# A nanobody interface on a halobacterial isoleucine patch protein

The surface covered by this nanobody consists mainly of loops, many bearing acidic side chains, together with a phenylalanine and short stretches of strand. It belongs to a carbonic anhydrase or acetyltransferase of the isoleucine patch superfamily from Halobacteria, possibly shown here as a single domain. All structures and effects on binding are computed predictions, not laboratory measurements.

Target sequence: MNDETETNDTEPKTETQTMRERLYGEEPFVADSAFTSKKAYLIGDVAVGPRASLWPFVCLRGDGGPVTVGEETNVQEFSMLHGATLGDEVTVGHNVVVDFATVGDHSLVGMQSAVLKGATVESNCIVAAGSVVLQDQTIPEGHLAYGAPAETKPLTDAQRDEISRVHEHYVELGREYKSTGRFE

Starting nanobody (VHH) sequence: QVQLVESGGGLVQAGGSLRLSCAASESTFRILEMGWFRQAPGPEREFVATIDWRTGSTYYRNSVKGRFTISRDNAKNTVYLQMNNMKPEDTAVYYCAALVKRLGPPKPLRLYWGQGTQVTVSS

Predicted starting complex, target first:
């Protein structure tokens, strides 16, 4: 028996769980290989790349500017992206706000951080948990940003390794969650 | 800018077939995924089928599985939708979509849409 036939008939989506909203003629596009929790909320001009993952209770709000989530990037629970541009292989930890800001490839934004309007976190950076990257602040390539307001210093080799470990873990985790058919 | 040029729409009798094509313009981008959406009278545009450009993996709306086939020609940057055993409920404007990464900085993802092509299935 073909599982897809039975899955289609026996696993209807509920009408009360809407994860994607059209706004101003724009609607989200999520690459099919990405994992998108059924509890994630996407509205307007949103693009999500292959093998990315969006975890429960994230909000991607593309109503005042586009939100882009690059390939293999993960956005963890309770994070808010408003007009945010995320590169590839980025980690956005739990409960982060990225507000009209850019995060470059291979960067990790630690839980409970805020990246404020006009800020640029360049490639290969870590924003330490609980930090505030100020409006129009640039975190230069290969640096740790820490504190509120954030200061910077070069990453260590162990920190650079941590960036890779985390996004690689989430690529596999997203694939695993997606393969169950239960969480999208 | 990336431009998507759609063709192949038209009028078909129920049970018939149509083939849609969509070619993406050349040069400073990398295609990540392409696909087809459709909009019947009303506000909702709905997913029909997509194809991952790197792997060739395909995904279909349940109501078109077994009837529609999406395919790609990487050399021509072109995606196709073969629509067989068409039904009146397939009547809609069909839109090509492409998720691309532009080359050169900045390199954000971009989503492009075609102009749409009318498909009408008469009973």

Numbering is sequential along each chain and follows no antibody scheme. Each variant carries one binder substitution and is compared with the template, the best design so far.

## Around target Phe29 and Asp32

With Leu111→Tyr in CDR3, the binder is predicted to bind more loosely. Both side chains rest against target Phe29, but the binder shifts, forming contacts elsewhere while losing its Lys101 and Lys107 salt bridges to target Glu71 and Asp105, respectively. The bulkier ring may require a less favorable seating.

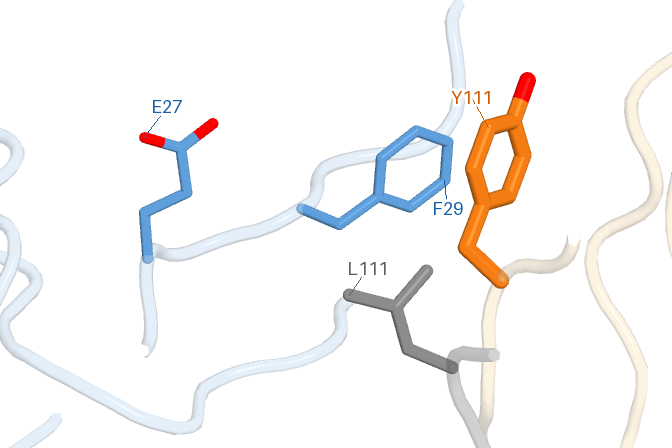
Leu111→Tyr near target Glu27 and Phe29, with the old side chain in gray, the new one in orange and target residues in blue. Only one of the repeated predictions is pictured each time, with dashes for its possible hydrogen bonds; the text counts only contacts that most of the models share.

For Thr50→Lys in CDR2, the computed verdict is a severely impaired binder. Threonine donates a hydrogen bond to target Asp32. Lysine could in principle pair with that carboxylate, yet no reliable binding arrangement emerges, perhaps because the side chain is too long.

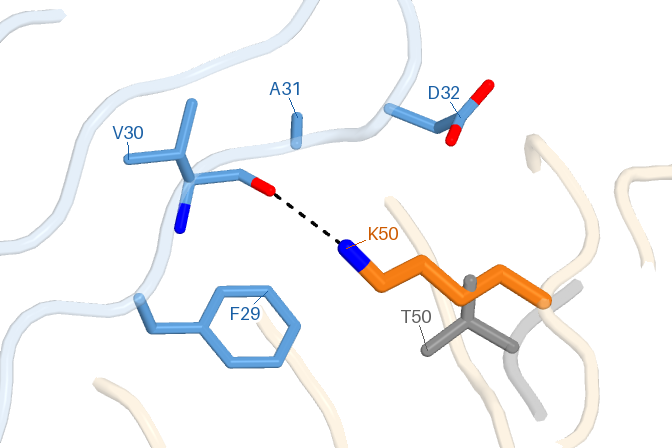
Thr50→Lys with target Phe29, Val30, Ala31 and Asp32.

After Thr50→Tyr, the binder is expected to hold the target far more loosely than the template does. Tyrosine retains a hydroxyl but carries it much farther from the backbone, probably too far to reproduce the bond to target Asp32. The binder's placement becomes uncertain.

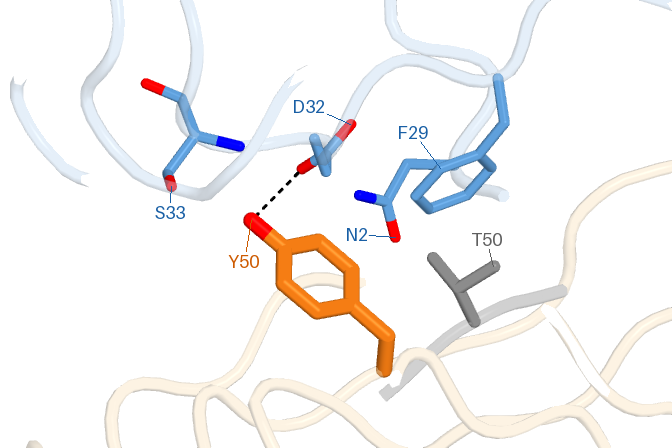
Thr50→Tyr with target Asn2, Phe29, Asp32 and Ser33.

The Leu111→Pro variant is dropped, with weaker predicted binding. The model cannot place it with confidence. Proline restricts the backbone and offers less reach toward target Phe29 than leucine, either of which could contribute.

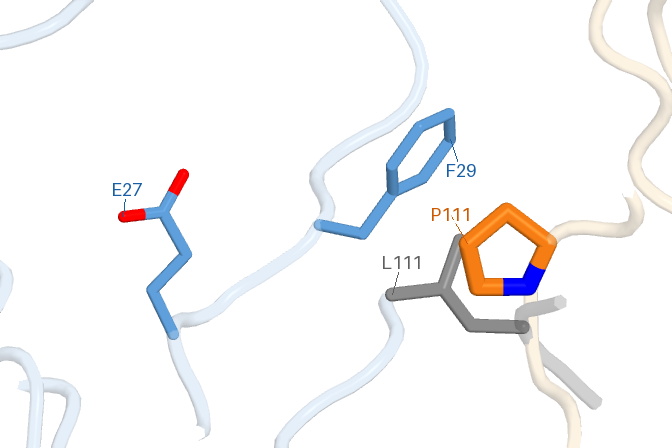
Leu111→Pro with target Glu27 and Phe29.

With Thr50→His, modelled binding is far looser, and no dependable complex forms. Histidine can donate a hydrogen bond but, like lysine and tyrosine, is larger than threonine, suggesting that space beside target Asp32 is limited.

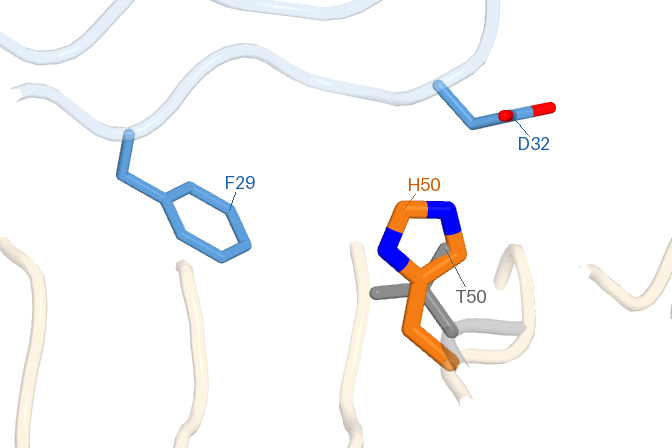
Thr50→His with target Phe29 and Asp32.

Leu99→Gly in CDR3 yields a strongly impaired binder in the prediction. Glycine removes the side chain that lies against target Phe29 and makes the backbone more flexible. The docking becomes uncertain, consistent with the loss of a hydrophobic anchor.

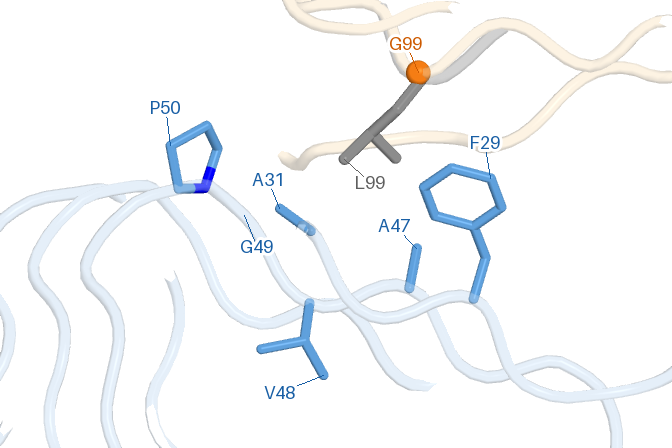
Leu99→Gly laid onto the earlier design's pose, with target Phe29, Ala31 and Ala47 through Pro50.

## CDR2 and CDR1 near target Pro50 and Arg51

After Asp52→Ser in CDR2, the computed hold on the target is looser than the template's. Aspartate only grazes target Ser33, Pro50 and Arg51, and serine makes no persistent contact. The binder moves and gains packing through Thr50 and Leu99, so the contacts do not readily explain the decline.

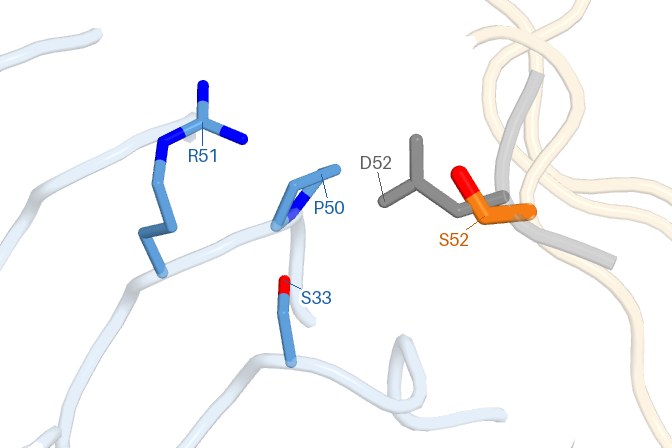
Asp52→Ser with target Ser33, Pro50 and Arg51.

The Arg54→Lys variant in CDR2 is kept, with stronger predicted binding. Arginine sits near the like charge of target Arg51. Lysine remains close to that residue but also packs against it and forms a salt bridge with target Glu72. As the binder resettles, its Arg30 pairs with target Asp88 and its Asp52 hydrogen-bonds to target Ser33, while the contacts of binder Phe37 with target Phe29 and binder Lys101 with target Glu71 lapse. The slimmer cation may fit better between the target's opposite charges. This variant becomes the template.

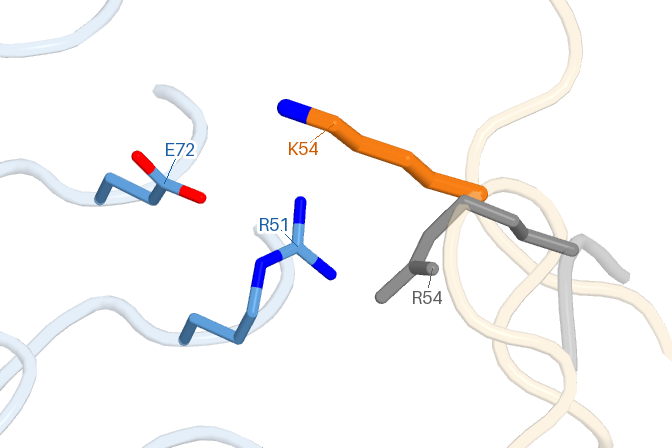
Arg54→Lys with target Arg51 and Glu72.

With Glu33→Tyr in CDR1, the binder is predicted to bind more loosely. Glutamate touches target Ala31 and hydrogen-bonds to the backbone of target Asp32, despite their like charges. Tyrosine preserves these contacts, removes the repulsion, adds a hydrogen bond to Asp32 and extends the packing to target Phe29 and Pro50. However, the binder shifts and loses contacts through Thr50, Asp52 and Leu109, which may outweigh the local gains.

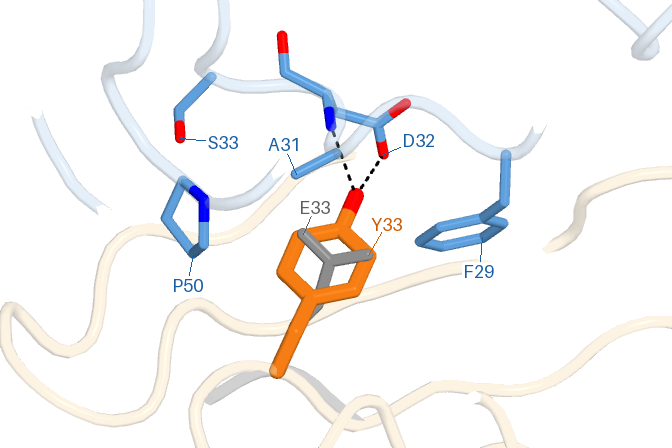
Glu33→Tyr with target Phe29, Ala31, Asp32, Ser33 and Pro50.

## Phe29 and the charged periphery of the target

For Leu111→Pro, now on the Lys54 template, the computed verdict is an impaired binder. Proline does reach target Phe29, and binder Arg110 gains a salt bridge to target Asp45. However, binder Lys107 parts from target Asp105 and binder Leu109 from target Val48, suggesting that proline seats CDR3 less well.

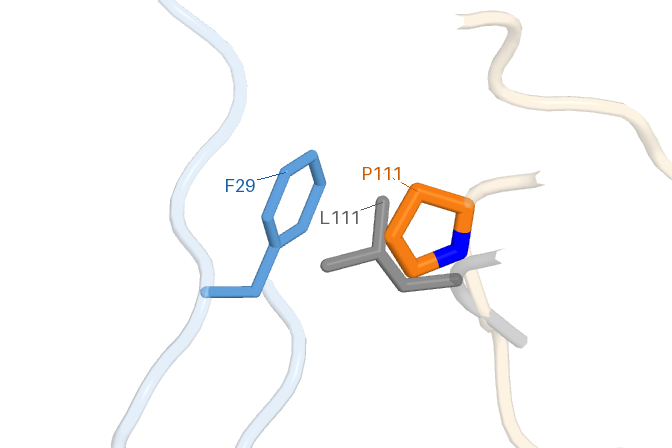
Leu111→Pro with target Phe29.

After Lys54→Glu, the binder is expected to hold on more loosely than the template. Lysine's contacts with target Arg51 and Glu72 disappear, and glutamate finds no stable partner, even with Arg51 available. The repositioned binder also loses the hydrogen bond from its Thr50 to target Asp32. Another negative charge plausibly suits this acidic surface poorly.

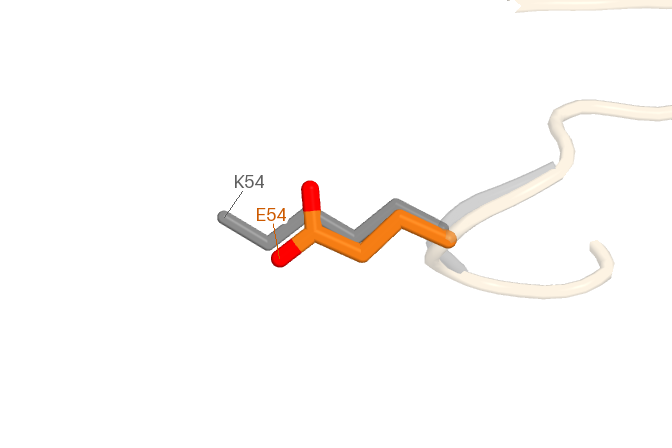
Lys54→Glu with the old binder laid onto the new pose, where no target residue is close enough to be drawn.

The Leu99→Val variant is set aside, with weaker modelled binding. Valine still touches target Phe29, although the binder shifts. As with glycine, reduced reach may be responsible, but the contacts show no specific loss.

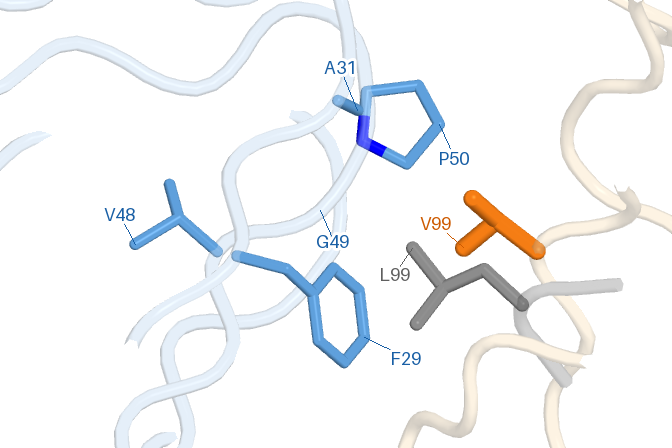
Leu99→Val with target Phe29, Ala31, Val48, Gly49 and Pro50.

With Lys101→Tyr in CDR3, predicted binding is looser. Lysine forms salt bridges with target Asp88 and Asp105, whereas tyrosine lies against Asp88 and hydrogen-bonds to it. A neutral ring apparently cannot replace a positive charge between these carboxylates.

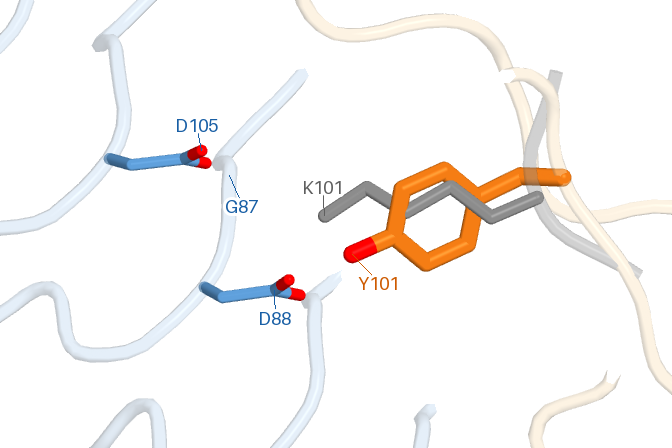
Lys101→Tyr with target Gly87, Asp88 and Asp105.

## The target's strands and adjoining loops

Leu109→Val in CDR3 gives a roughly equivalent binder in the prediction, and the template is unchanged. Leucine covers the target strand residues Ala47, Val48 and Thr68, while valine reaches only Ala47. Binder Phe37 regains target Phe29 in the adjusted pose, which may compensate.

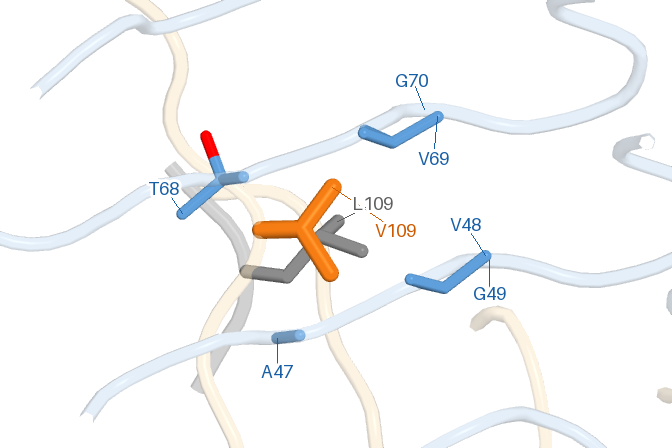
Leu109→Val with target Ala47 through Gly49 and Thr68 through Gly70.

After Arg30→Asn in CDR1, the computed hold is about as tight as before, and the template stays. Arginine's salt bridges to target Glu71 and Asp88 vanish, and asparagine makes no lasting contact. Binder Asp52 and Lys54 also lose their polar links, but binder Lys101 takes up target Glu71 and binder Phe37 returns to target Phe29. These peripheral charge pairs seem partly interchangeable.

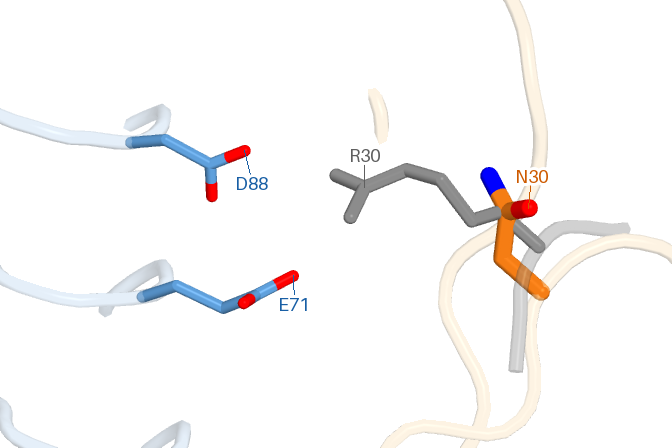
Arg30→Asn with target Glu71 and Asp88.

## CDR3 against target Phe29

The Leu99→Asn variant is dropped, with far weaker predicted binding and no trustworthy placement on the target. Asparagine is close to leucine in size but presents a polar amide to target Phe29. Together with glycine and valine, it suggests that this position needs both length and hydrophobicity.

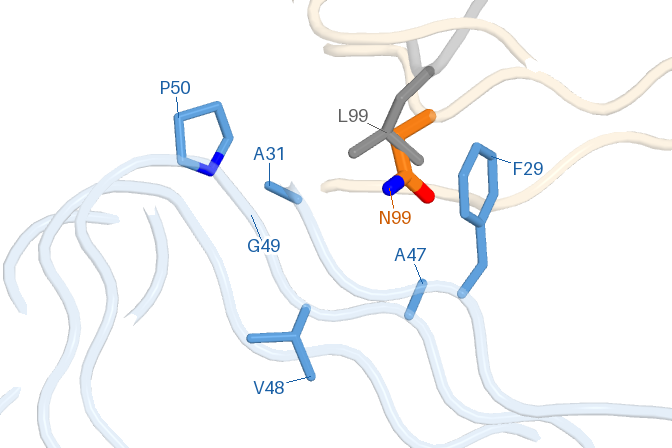
Leu99→Asn with target Phe29, Ala31 and Ala47 through Pro50.

With Leu111→Ile, the binder is predicted to bind far more tightly. Isoleucine maintains the contact with target Phe29, and the binder shifts so that its framework residues Phe37 and Trp113 also meet that ring. Binder Arg110 pairs with target Asp45, while the links from binder Asp52 to target Ser33 and binder Lys54 to target Glu72 are lost. Branching nearer the backbone may let the binder close around Phe29 in a way that leucine, tyrosine and proline do not. The substitution is carried forward.

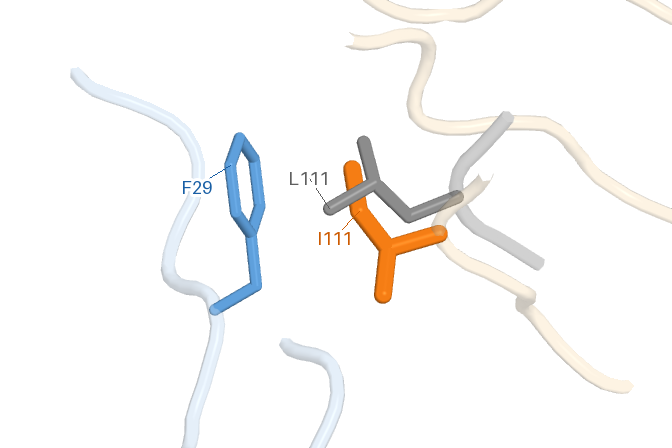
Leu111→Ile with target Phe29.

## The interface as a whole

The best design combines Arg54→Lys and Leu111→Ile. Its interface is modelled with confidence, and its predicted binding is far better than that of the starting nanobody.

Final sequence: QVQLVESGGGLVQAGGSLRLSCAASESTFRILEMGWFRQAPGPEREFVATIDWKTGSTYYRNSVKGRFTISRDNAKNTVYLQMNNMKPEDTAVYYCAALVKRLGPPKPLRIYWGQGTQVTVSS

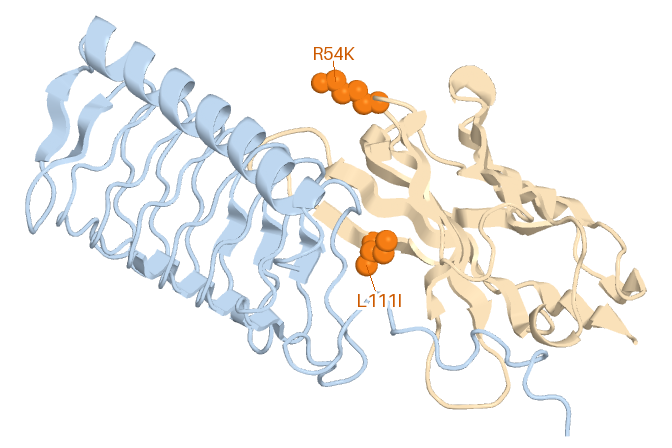
The final complex, with the target in pale blue, the binder in pale orange and the side chains that differ from the start as orange spheres.

The predictions favor a hydrophobic enclosure around target Phe29, built from binder Leu99 and Ile111 with support from Phe37 and Trp113. Binder position 99 does best with leucine, and shorter or polar residues are disfavored. At position 111, isoleucine is preferred, while tyrosine and proline are best avoided. Facing target Asp32, binder position 50 favors the small hydrogen-bond donor threonine over larger side chains. Nearby, binder Glu33 and Asp52 fare better than the replacements tried.

At the acidic rim, the predictions favor a positive charge at binder position 101, near target Asp88. Lysine is preferred to arginine or glutamate at position 54, although its salt bridge does not persist in the final complex. Binder positions 30 and 109 are more tolerant, accepting asparagine and valine, respectively. Bulk that adds local contacts at the expense of neighboring ones is disfavored, and the largest predicted gain comes from a small change in shape beside target Phe29.